An arginine on a loop of the target, two positions along from an aspartate, lies where the two chains of an antibody Fv meet their site. The target is the MPN domain of the UPF0758 protein Tbd_2588 from Thiobacillus denitrificans. All structures and binding effects described here are computed, not measured.

Target: ALSSPAAVRDYLRLILRDKEYEVFCCVFLNAQNRVIAVEELFRGTLTQTSVYPREIVKRALAHNAAAMILAHNHPSGVNEPSQADRSLTRRLAEALALVDIRVLDHFIIAGASALSFAEAGHL

Starting design: VH: EVQLVESGGGLVQPGGSLRLSCAASGFTFSKRRMNWVRQAPGKGLEWVGQIRSKPQSYTTHYAESVKGRFTISRDDSKNSLYLQMNSLKTEDTAVYYCARNNYSPDNTIKYWGQGTTVTVSS VL: DIVMTQTPLSLSVTPGQPASISCKSSQSPLAKLISKWLNWVLQKPGQSPQRLIYELSKRDSGVPDRFSGSGSGTDFTLKISRVEAEDVGVYYCMQDLADPTFGQGTKLEIK

In silico complex, binder last:
């Protein structure tokens, strides 16, 4: 079960690290920051035209999420966020904030490593 | 300009009840989560509880010290936040502040009212 | 709950000298996320609290650059490079990641 953010990070590493293509996942949290759902929402190269904030907001509201964690992998093994990753994250955080939903972190999974946007100062 | 004005404080006996109000202006009240924070005489700040905004269905959260005794509500049509305090204890004596989180991206508590004083004494 | 612990609880400083206030959060599964939601709040004598620092190290508008915030993990610091008379008050660290919690406060006085 996914009962804590630490367990979520380990789970995301497990399911994403060996993928040969980019996958974008959302972790939906309740007001106590407990996981209520995890969804794989997009496969393929992440751009602002491939992941729409409107769709993410719709899914978050459908789950009654109060907060979210974002995640995706880099099959290349590069654990640094691209400019597109940073721009997408900012836009999603702004859209979700309009409906009172916080983006707590965004993880990039690159092989066995994981980068946290929050720890790296990108959020 | 954001303004938060608390009212309704006063003297009440232990076991009594009191209802505090906070009048808000200068922002879109219905889109903001709101907090009550208190400060006992000579003591530090203590968060009391929070009510989420309309998109979050007005869910509420409380500090353990007040859970079951205090109820936070809001009326978005009146730009007003309320704190209903029941079964009051002497340790509830404090200045009560209305506090609002900022708007994206920082979205943490930033705006504070002037406070209203509640004294619980026999 | 995330418990925030401040040291020292009281500080007496000669004007123009530096001051440093430490804040430590309790360990939790969320501990690595606290920095984004870590604030410093000042309450001057007779006034309501006012936010000084948000997101660990960002100064609010109008806050002098002699105030700086830093930290990592569970350990956070507020520094005032040169204390002035107007800096008198009680400083609180506060996390707003989960249900907000405050440190005990550090009272800064001028010697």
């Amino acid at each position: 079960a996914l009962s804590s953010p630490a367990a979520v990070r380990d789970y995301l590493r497990l399911i994403l690290r060996d993928k040969e293509y980019e996958v974008f996942c959302c972790v939906f949290l309740n007001a106590q920051n407990r996981v209520i759902a995890v969804e794989e929402l997009f496969r393929g190269t992440l751009t602002q035209t491939s992941v729409y904030p409107r769709e993410i907001v719709k899914r978050a509201l459908a789950h009654n999420a109060a907060a979210m964690i974002l995640a995706h992998n880099h099959p290349s093994g590069v654990n640094e966020p691209s400019q597109a990753d940073r721009s997408l994250t900012r836009r999603l955080a702004e859209a979700l904030a309009l409906v009172d939903i916080r983006v707590l972190d965004h993880f990039i999974i690159a092989g066995a490593s994981a980068l946290s946007f929050a720890e790296a100062g990108h959020l | 300009e954001v303004q938060l004005v608390e009212s309704g404080g006063g003297l009440v006996q232990p076991g009594g009840s009191l209802r505090l109000s906070c009048a808000a202006s200068g922002f879109t009240f219905s889109k903001r989560r709101m907090n009550w924070v208190r400060q006992a005489p000579g003591k530090g700040l203590e968060w009391v509880g929070q009510i989420r905004s309309k998109p979050q269905s007005y869910t509420t959260h409380y500090a353990e010290s007040v859970k079951g005794r205090f109820t936070i509500s809001r009326d978005d049509s009146k730009n007003s936040l309320y704190l209903q305090m029941n079964s009051l204890k002497t340790e509830d004596t404090a200045v009560y502040y209305c506090a609002r989180n900022n708007y994206s991206p920082d979205n943490t508590i930033k705006y504070w009212g002037q406070g209203t004083t509640v004294t619980v004494s026999s | 709950d995330i418990v925030m612990t401040q040291t020292p609880l009281s500080l007496s400083v000669t004007p123009g000298q530096p001051a440093s206030i430490s804040c430590k959060s309790s360990q939790s599964p969320l501990a690595k996320l606290i920095s984004k939601w870590l604030n410093w709040v000042l309450q001057k004598p007779g006034q309501s609290p006012q936010r000084l620092i948000y997101e660990l190290s960002k100064r609010d508008s109008g806050v002098p650059d002699r105030f700086s915030g830093s930290g990592s993990g569970t350990d956070f610091t507020l520094k005032i490079s040169r204390v002035e008379a107007e800096d008198v008050g009680v400083y609180y660290c506060m996390q707003d990641l989960a249900d907000p919690t405050f440190g005990q406060g550090t009272k800064l006085e001028i010697k």

Numbering is sequential along each chain. Binder residues are marked VH or VL, and unmarked ones, such as that Arg102 and Asp100, are the target's. Each step mutates the reference, the best design so far.

What does VL D96T do in CDR-L3? Predicted binding is greatly reduced. VL Asp96 holds Arg102 with a salt bridge and a backbone hydrogen bond, while the variant cannot be placed reliably on the target. Threonine has no charge, so losing the ion pair is the likely cause.

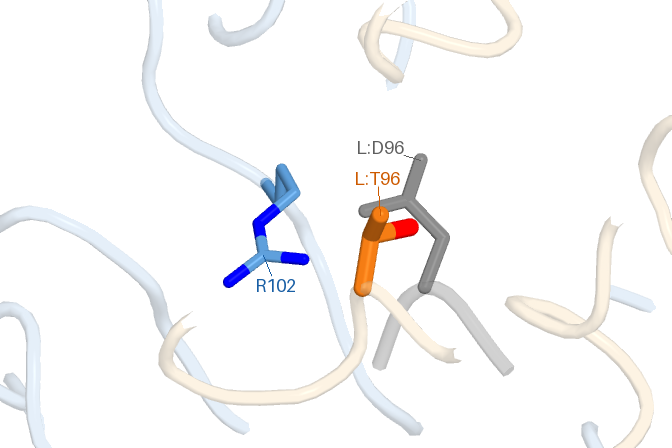
VL D96T near Arg102, with the old side chain gray, the new one orange and target residues blue. Only one of the repeated predictions is pictured each time, with dashes for its possible hydrogen bonds; the text goes by what most predictions agree on, which may be fewer bonds.

How do VL I34A and VL W37L fare together in CDR-L1? They sharply reduce predicted binding, leaving no dependable pose. VL Ile34 has no lasting target contact, whereas VL Trp37 lies against Arg102 and Leu104. Leucine may be a poor substitute for that broad ring, but the two mutations are not separated.

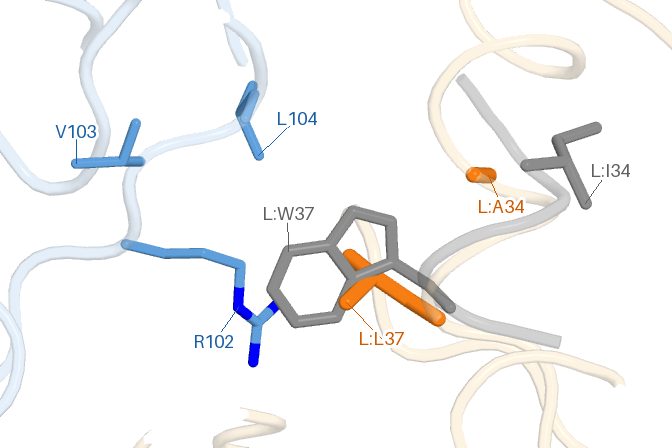
VL W37L and VL I34A, with Arg102, Val103 and Leu104.

What follows from VH R52N in CDR-H2? Predicted binding is much reduced, and the pose becomes uncertain. VH Arg52 only grazes Ala31, Ala66 and Asp100, so its contacts do not explain so large a loss. Its reach and positive charge near Asp100 may matter.

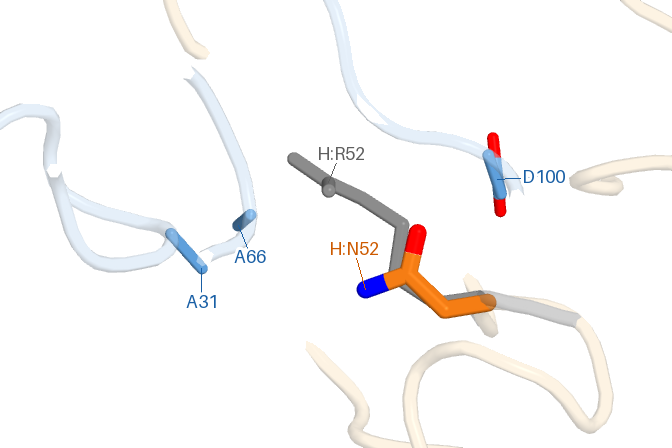
VH R52N laid onto the reference pose, near Ala31, Ala66 and Asp100.

What if VH Q56N shortens an amide in the same loop? Predicted binding is improved, and this becomes the reference. VH Gln56 hydrogen-bonds to the backbones of Ala65 and Val99 and rests on Asp100; asparagine keeps only the Val99 bond. VH Ser53 loses a bond to Asp100, but VH Arg33 and VH Arg52 gain bonds to that residue's backbone, and VH Arg52 settles against Ala66. The shorter side chain may make room for its neighbours in this setting.

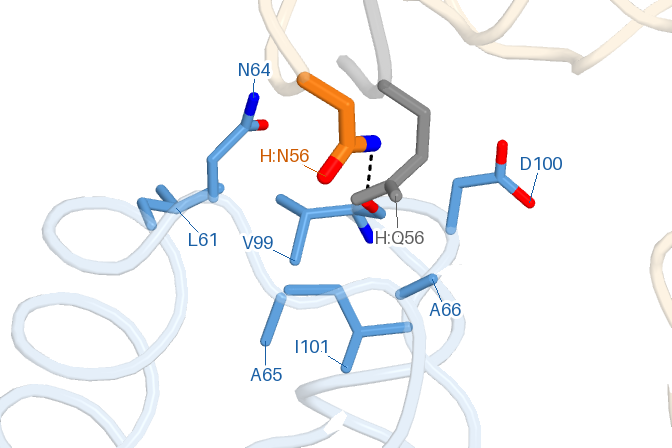
VH Q56N beside Ala65, Ala66, Val99 and Asp100.

What happens when VH N56Q is paired with VL W37F? Predicted binding is reduced. Glutamine regains its old contacts and VH Ser53 bonds to Asp100, while VH Arg52 loses its hold on Ala66 and the Asp100 backbone. VL Phe37 still meets Arg102 and Leu104. Undoing the previous step could account for the loss, though the smaller ring may contribute.

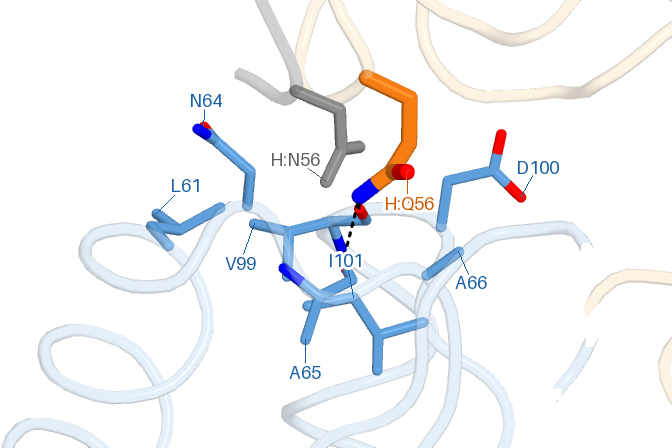
VH N56Q, with Ala65, Ala66, Val99 and Asp100.

How does an acid fare in place of that ring, in VL W37E? Predicted binding is about unchanged, and the reference stays. The binder adopts a different pose, in which VL Glu37 forms a salt bridge with Lys19 instead of covering Arg102 and Leu104. The tie therefore says little about whether glutamate suits the original site.

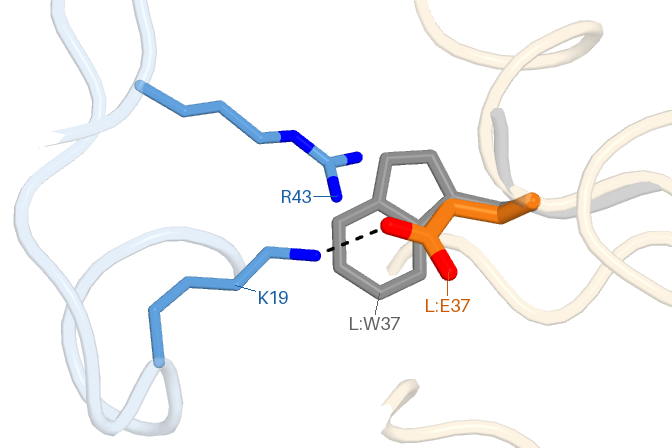
VL W37E with Lys19 and Arg43, the old binder laid onto the new pose.

What comes of combining VH R52K with VH Y103W in CDR-H3? Predicted binding is strongly reduced, and no trustworthy pose emerges. In the reference, VH Arg52 engages Ala66 and the Asp100 backbone, and VH Tyr103 leans on Leu98. Lysine keeps the charge but lacks arginine's flat array of hydrogen-bond donors, and tryptophan adds bulk. Either could be responsible.

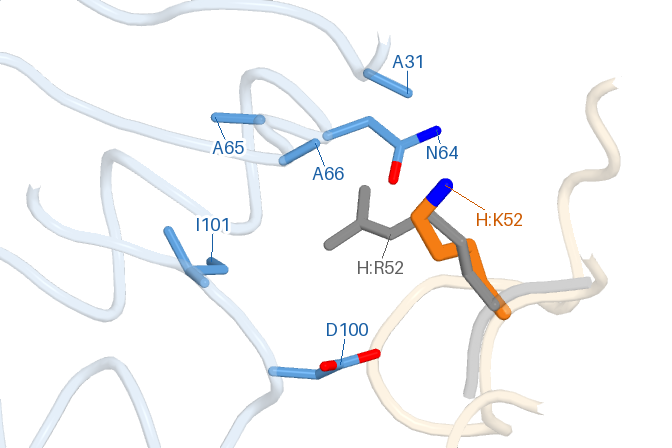
VH R52K laid onto the reference pose, near Ala66 and Asp100.

What is the effect of VL L33Y in CDR-L1? It improves predicted binding and is carried forward. VL Leu33 merely brushes Leu104, Asp105 and Ala118. Tyrosine packs against all three and Pro5, and hydrogen-bonds to Asp105. A longer ring with a polar tip appears to suit this largely nonpolar patch with its one carboxylate.

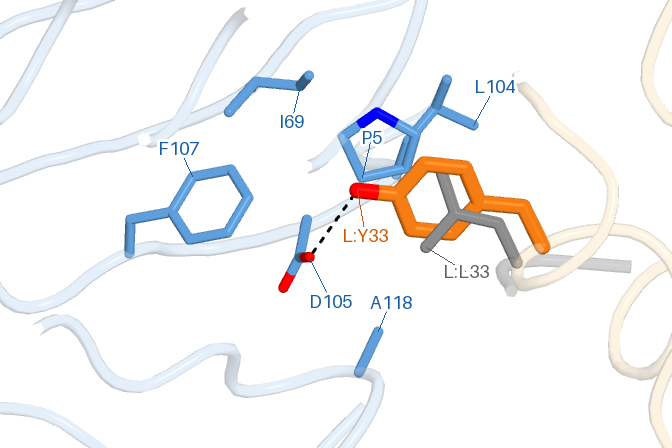
VL L33Y among Pro5, Leu104, Asp105 and Ala118.

Where does VH R52S lead? Predicted binding is reduced. Serine makes no stable contact, giving up the packing with Ala66 and the bond to the Asp100 backbone, and VL Asp99 loses a bond to Gln32. VH Arg32 and VH Arg33 gain interactions with Asp100, apparently too little to compensate.

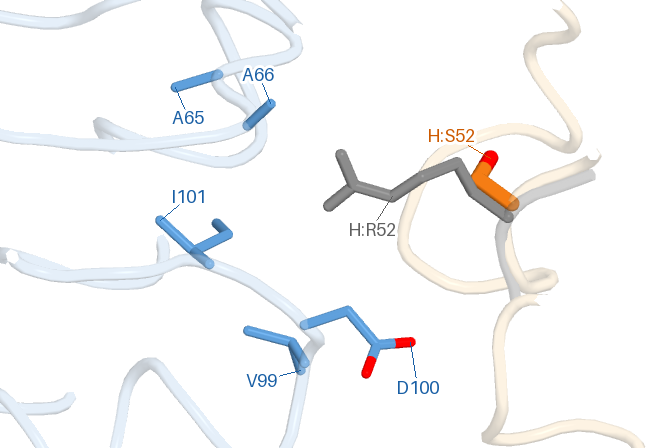
VH R52S near Ala66, Val99 and Asp100.

What about VH K31Y in CDR-H1 with VH S57H in CDR-H2? Predicted binding is essentially unchanged, so neither is kept. VH Tyr31 loses lysine's glancing contact with Asp100, while VH His57 turns serine's faint contact with Asn64 into a hydrogen bond. The effects may cancel, or both may be small.

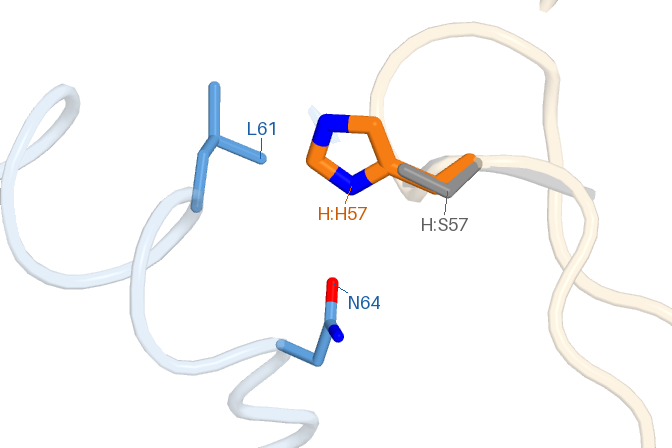
VH S57H beside Leu61 and Asn64.

How does VH N56Q behave alone in the present reference? It leaves predicted binding roughly unchanged, and asparagine stays. Glutamine again reaches Ala65 and Asp100, and VH Ser53 gains a bond, while VH Arg33 and VH Arg52 lose theirs to the Asp100 backbone. With VL Tyr33 present the trade is even, suggesting that asparagine's advantage depends on context.

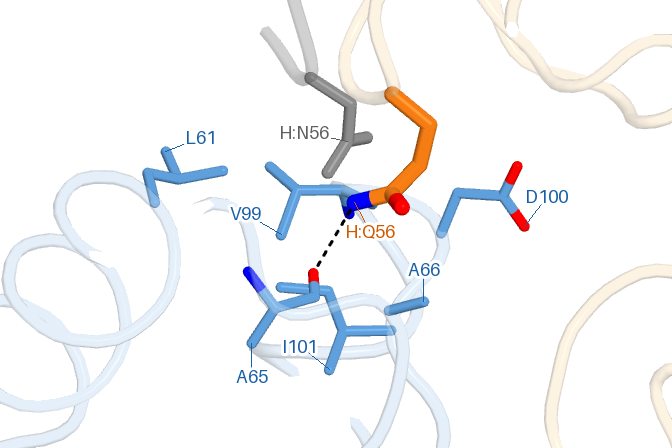
VH N56Q next to Ala65, Val99 and Asp100.

What does VH Y103L bring to CDR-H3? Predicted binding is about the same, and the mutation is set aside. Leucine loses tyrosine's contact with Leu98. VH Asn107 gains a hydrogen bond to Arg102, perhaps offsetting contacts lost between VH Arg33 and Asp100 and between VL Trp37 and Leu104.

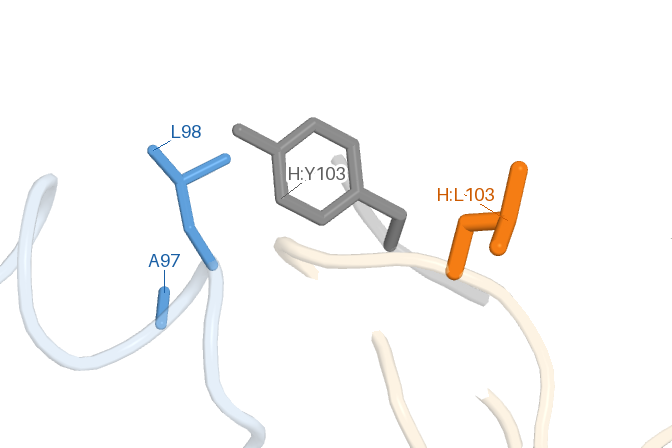
VH Y103L near Ala97 and Leu98.

And a more flexible side chain there, VH Y103M? Again predicted binding is effectively unchanged, and the reference stands. Methionine also finds no steady partner, while VL Ala98 and VL Asp99 come to rest against Gln32. Taken together, the two steps suggest that the Leu98 contact is dispensable.

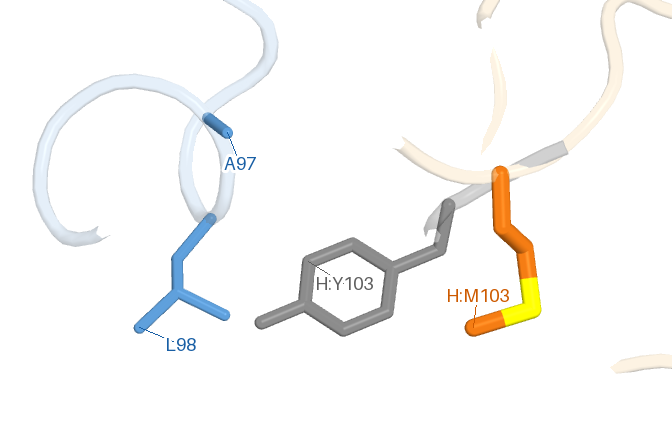
VH Y103M near Ala97 and Leu98.

What results from replacing two prolines, with VH P55L in CDR-H2 and VH P105V in CDR-H3? Predicted binding is improved, and both join the reference. VH Leu55 only skims Leu61 and Val99, where proline sat against Val99. VH Val105 packs against the helix at Ala93 and Glu94, where proline had no regular contact. VH Thr59, VH His61 and VH Asn107 gain hydrogen bonds to Asn64, Gln32 and Arg102 respectively, while VH Arg33 and VL Asp99 lose bonds. New packing or freer backbones could explain the gain, but neither mutation is tested alone.

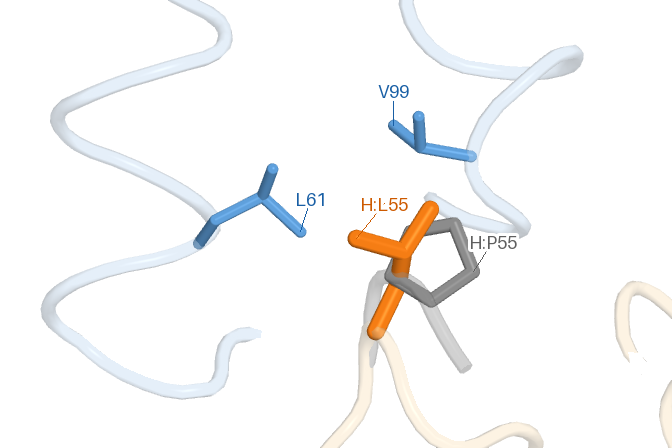
VH P55L beside Leu61 and Val99.

How does CDR-L1 respond to VL Y33L with VL W37N? Predicted binding is greatly reduced, with no reliable placement of the binder. The pair removes the tyrosine that spans Pro5, Leu104, Asp105 and Ala118 and the tryptophan over Arg102 and Leu104. Losing both rings probably strips away much of this loop's packing, though their shares are unknown.

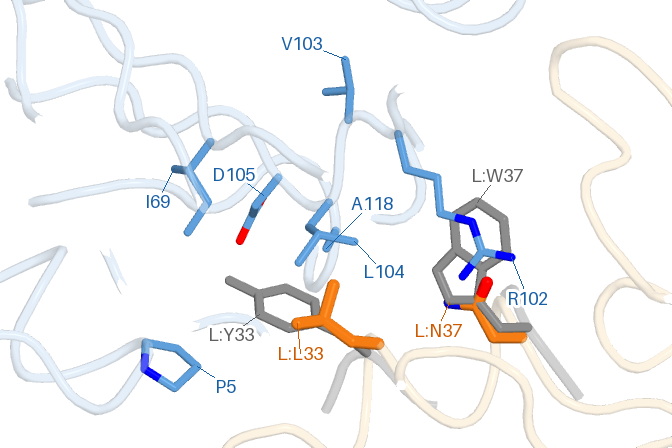
VL Y33L and VL W37N laid onto the reference pose, with Pro5, Arg102, Leu104 and Asp105.

The best design of the series carries VH P55L, VH Q56N, VH P105V and VL L33Y. Its predicted binding is greatly improved over the start, and its interface is modelled with confidence.

Final design: VH: EVQLVESGGGLVQPGGSLRLSCAASGFTFSKRRMNWVRQAPGKGLEWVGQIRSKLNSYTTHYAESVKGRFTISRDDSKNSLYLQMNSLKTEDTAVYYCARNNYSVDNTIKYWGQGTTVTVSS VL: DIVMTQTPLSLSVTPGQPASISCKSSQSPLAKYISKWLNWVLQKPGQSPQRLIYELSKRDSGVPDRFSGSGSGTDFTLKISRVEAEDVGVYYCMQDLADPTFGQGTKLEIK

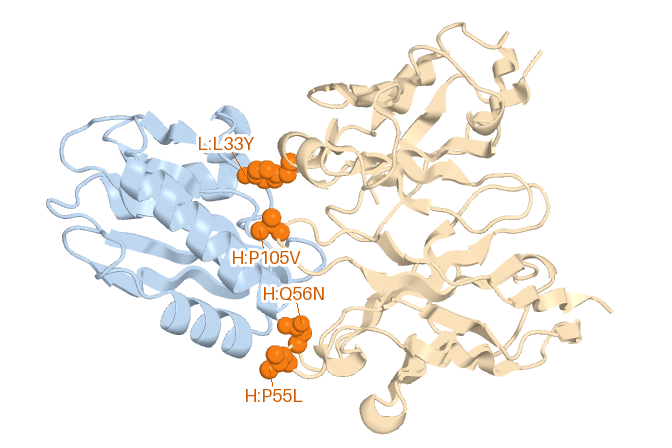
The final complex, with the target pale blue, the binder pale orange and side chains that differ from the start as orange spheres.

The predictions favor a binder that grips the loop from Asp100 to Asp105 with complementary charges and aromatic rings. VL Asp96 pairs with Arg102, while VH Arg33 and VH Arg52 pair with Asp100. VL Trp37 covers Arg102 and Leu104, and VL Tyr33 fills the adjoining patch and bonds to Asp105. VH Leu55 and VH Val105 are favored as a pair, asparagine at VH 56 matches or beats glutamine, and VH 103 tolerates leucine or methionine. The changes to avoid are trading VL Asp96 for a neutral residue such as threonine, shortening VH Arg52, and removing both CDR-L1 rings together.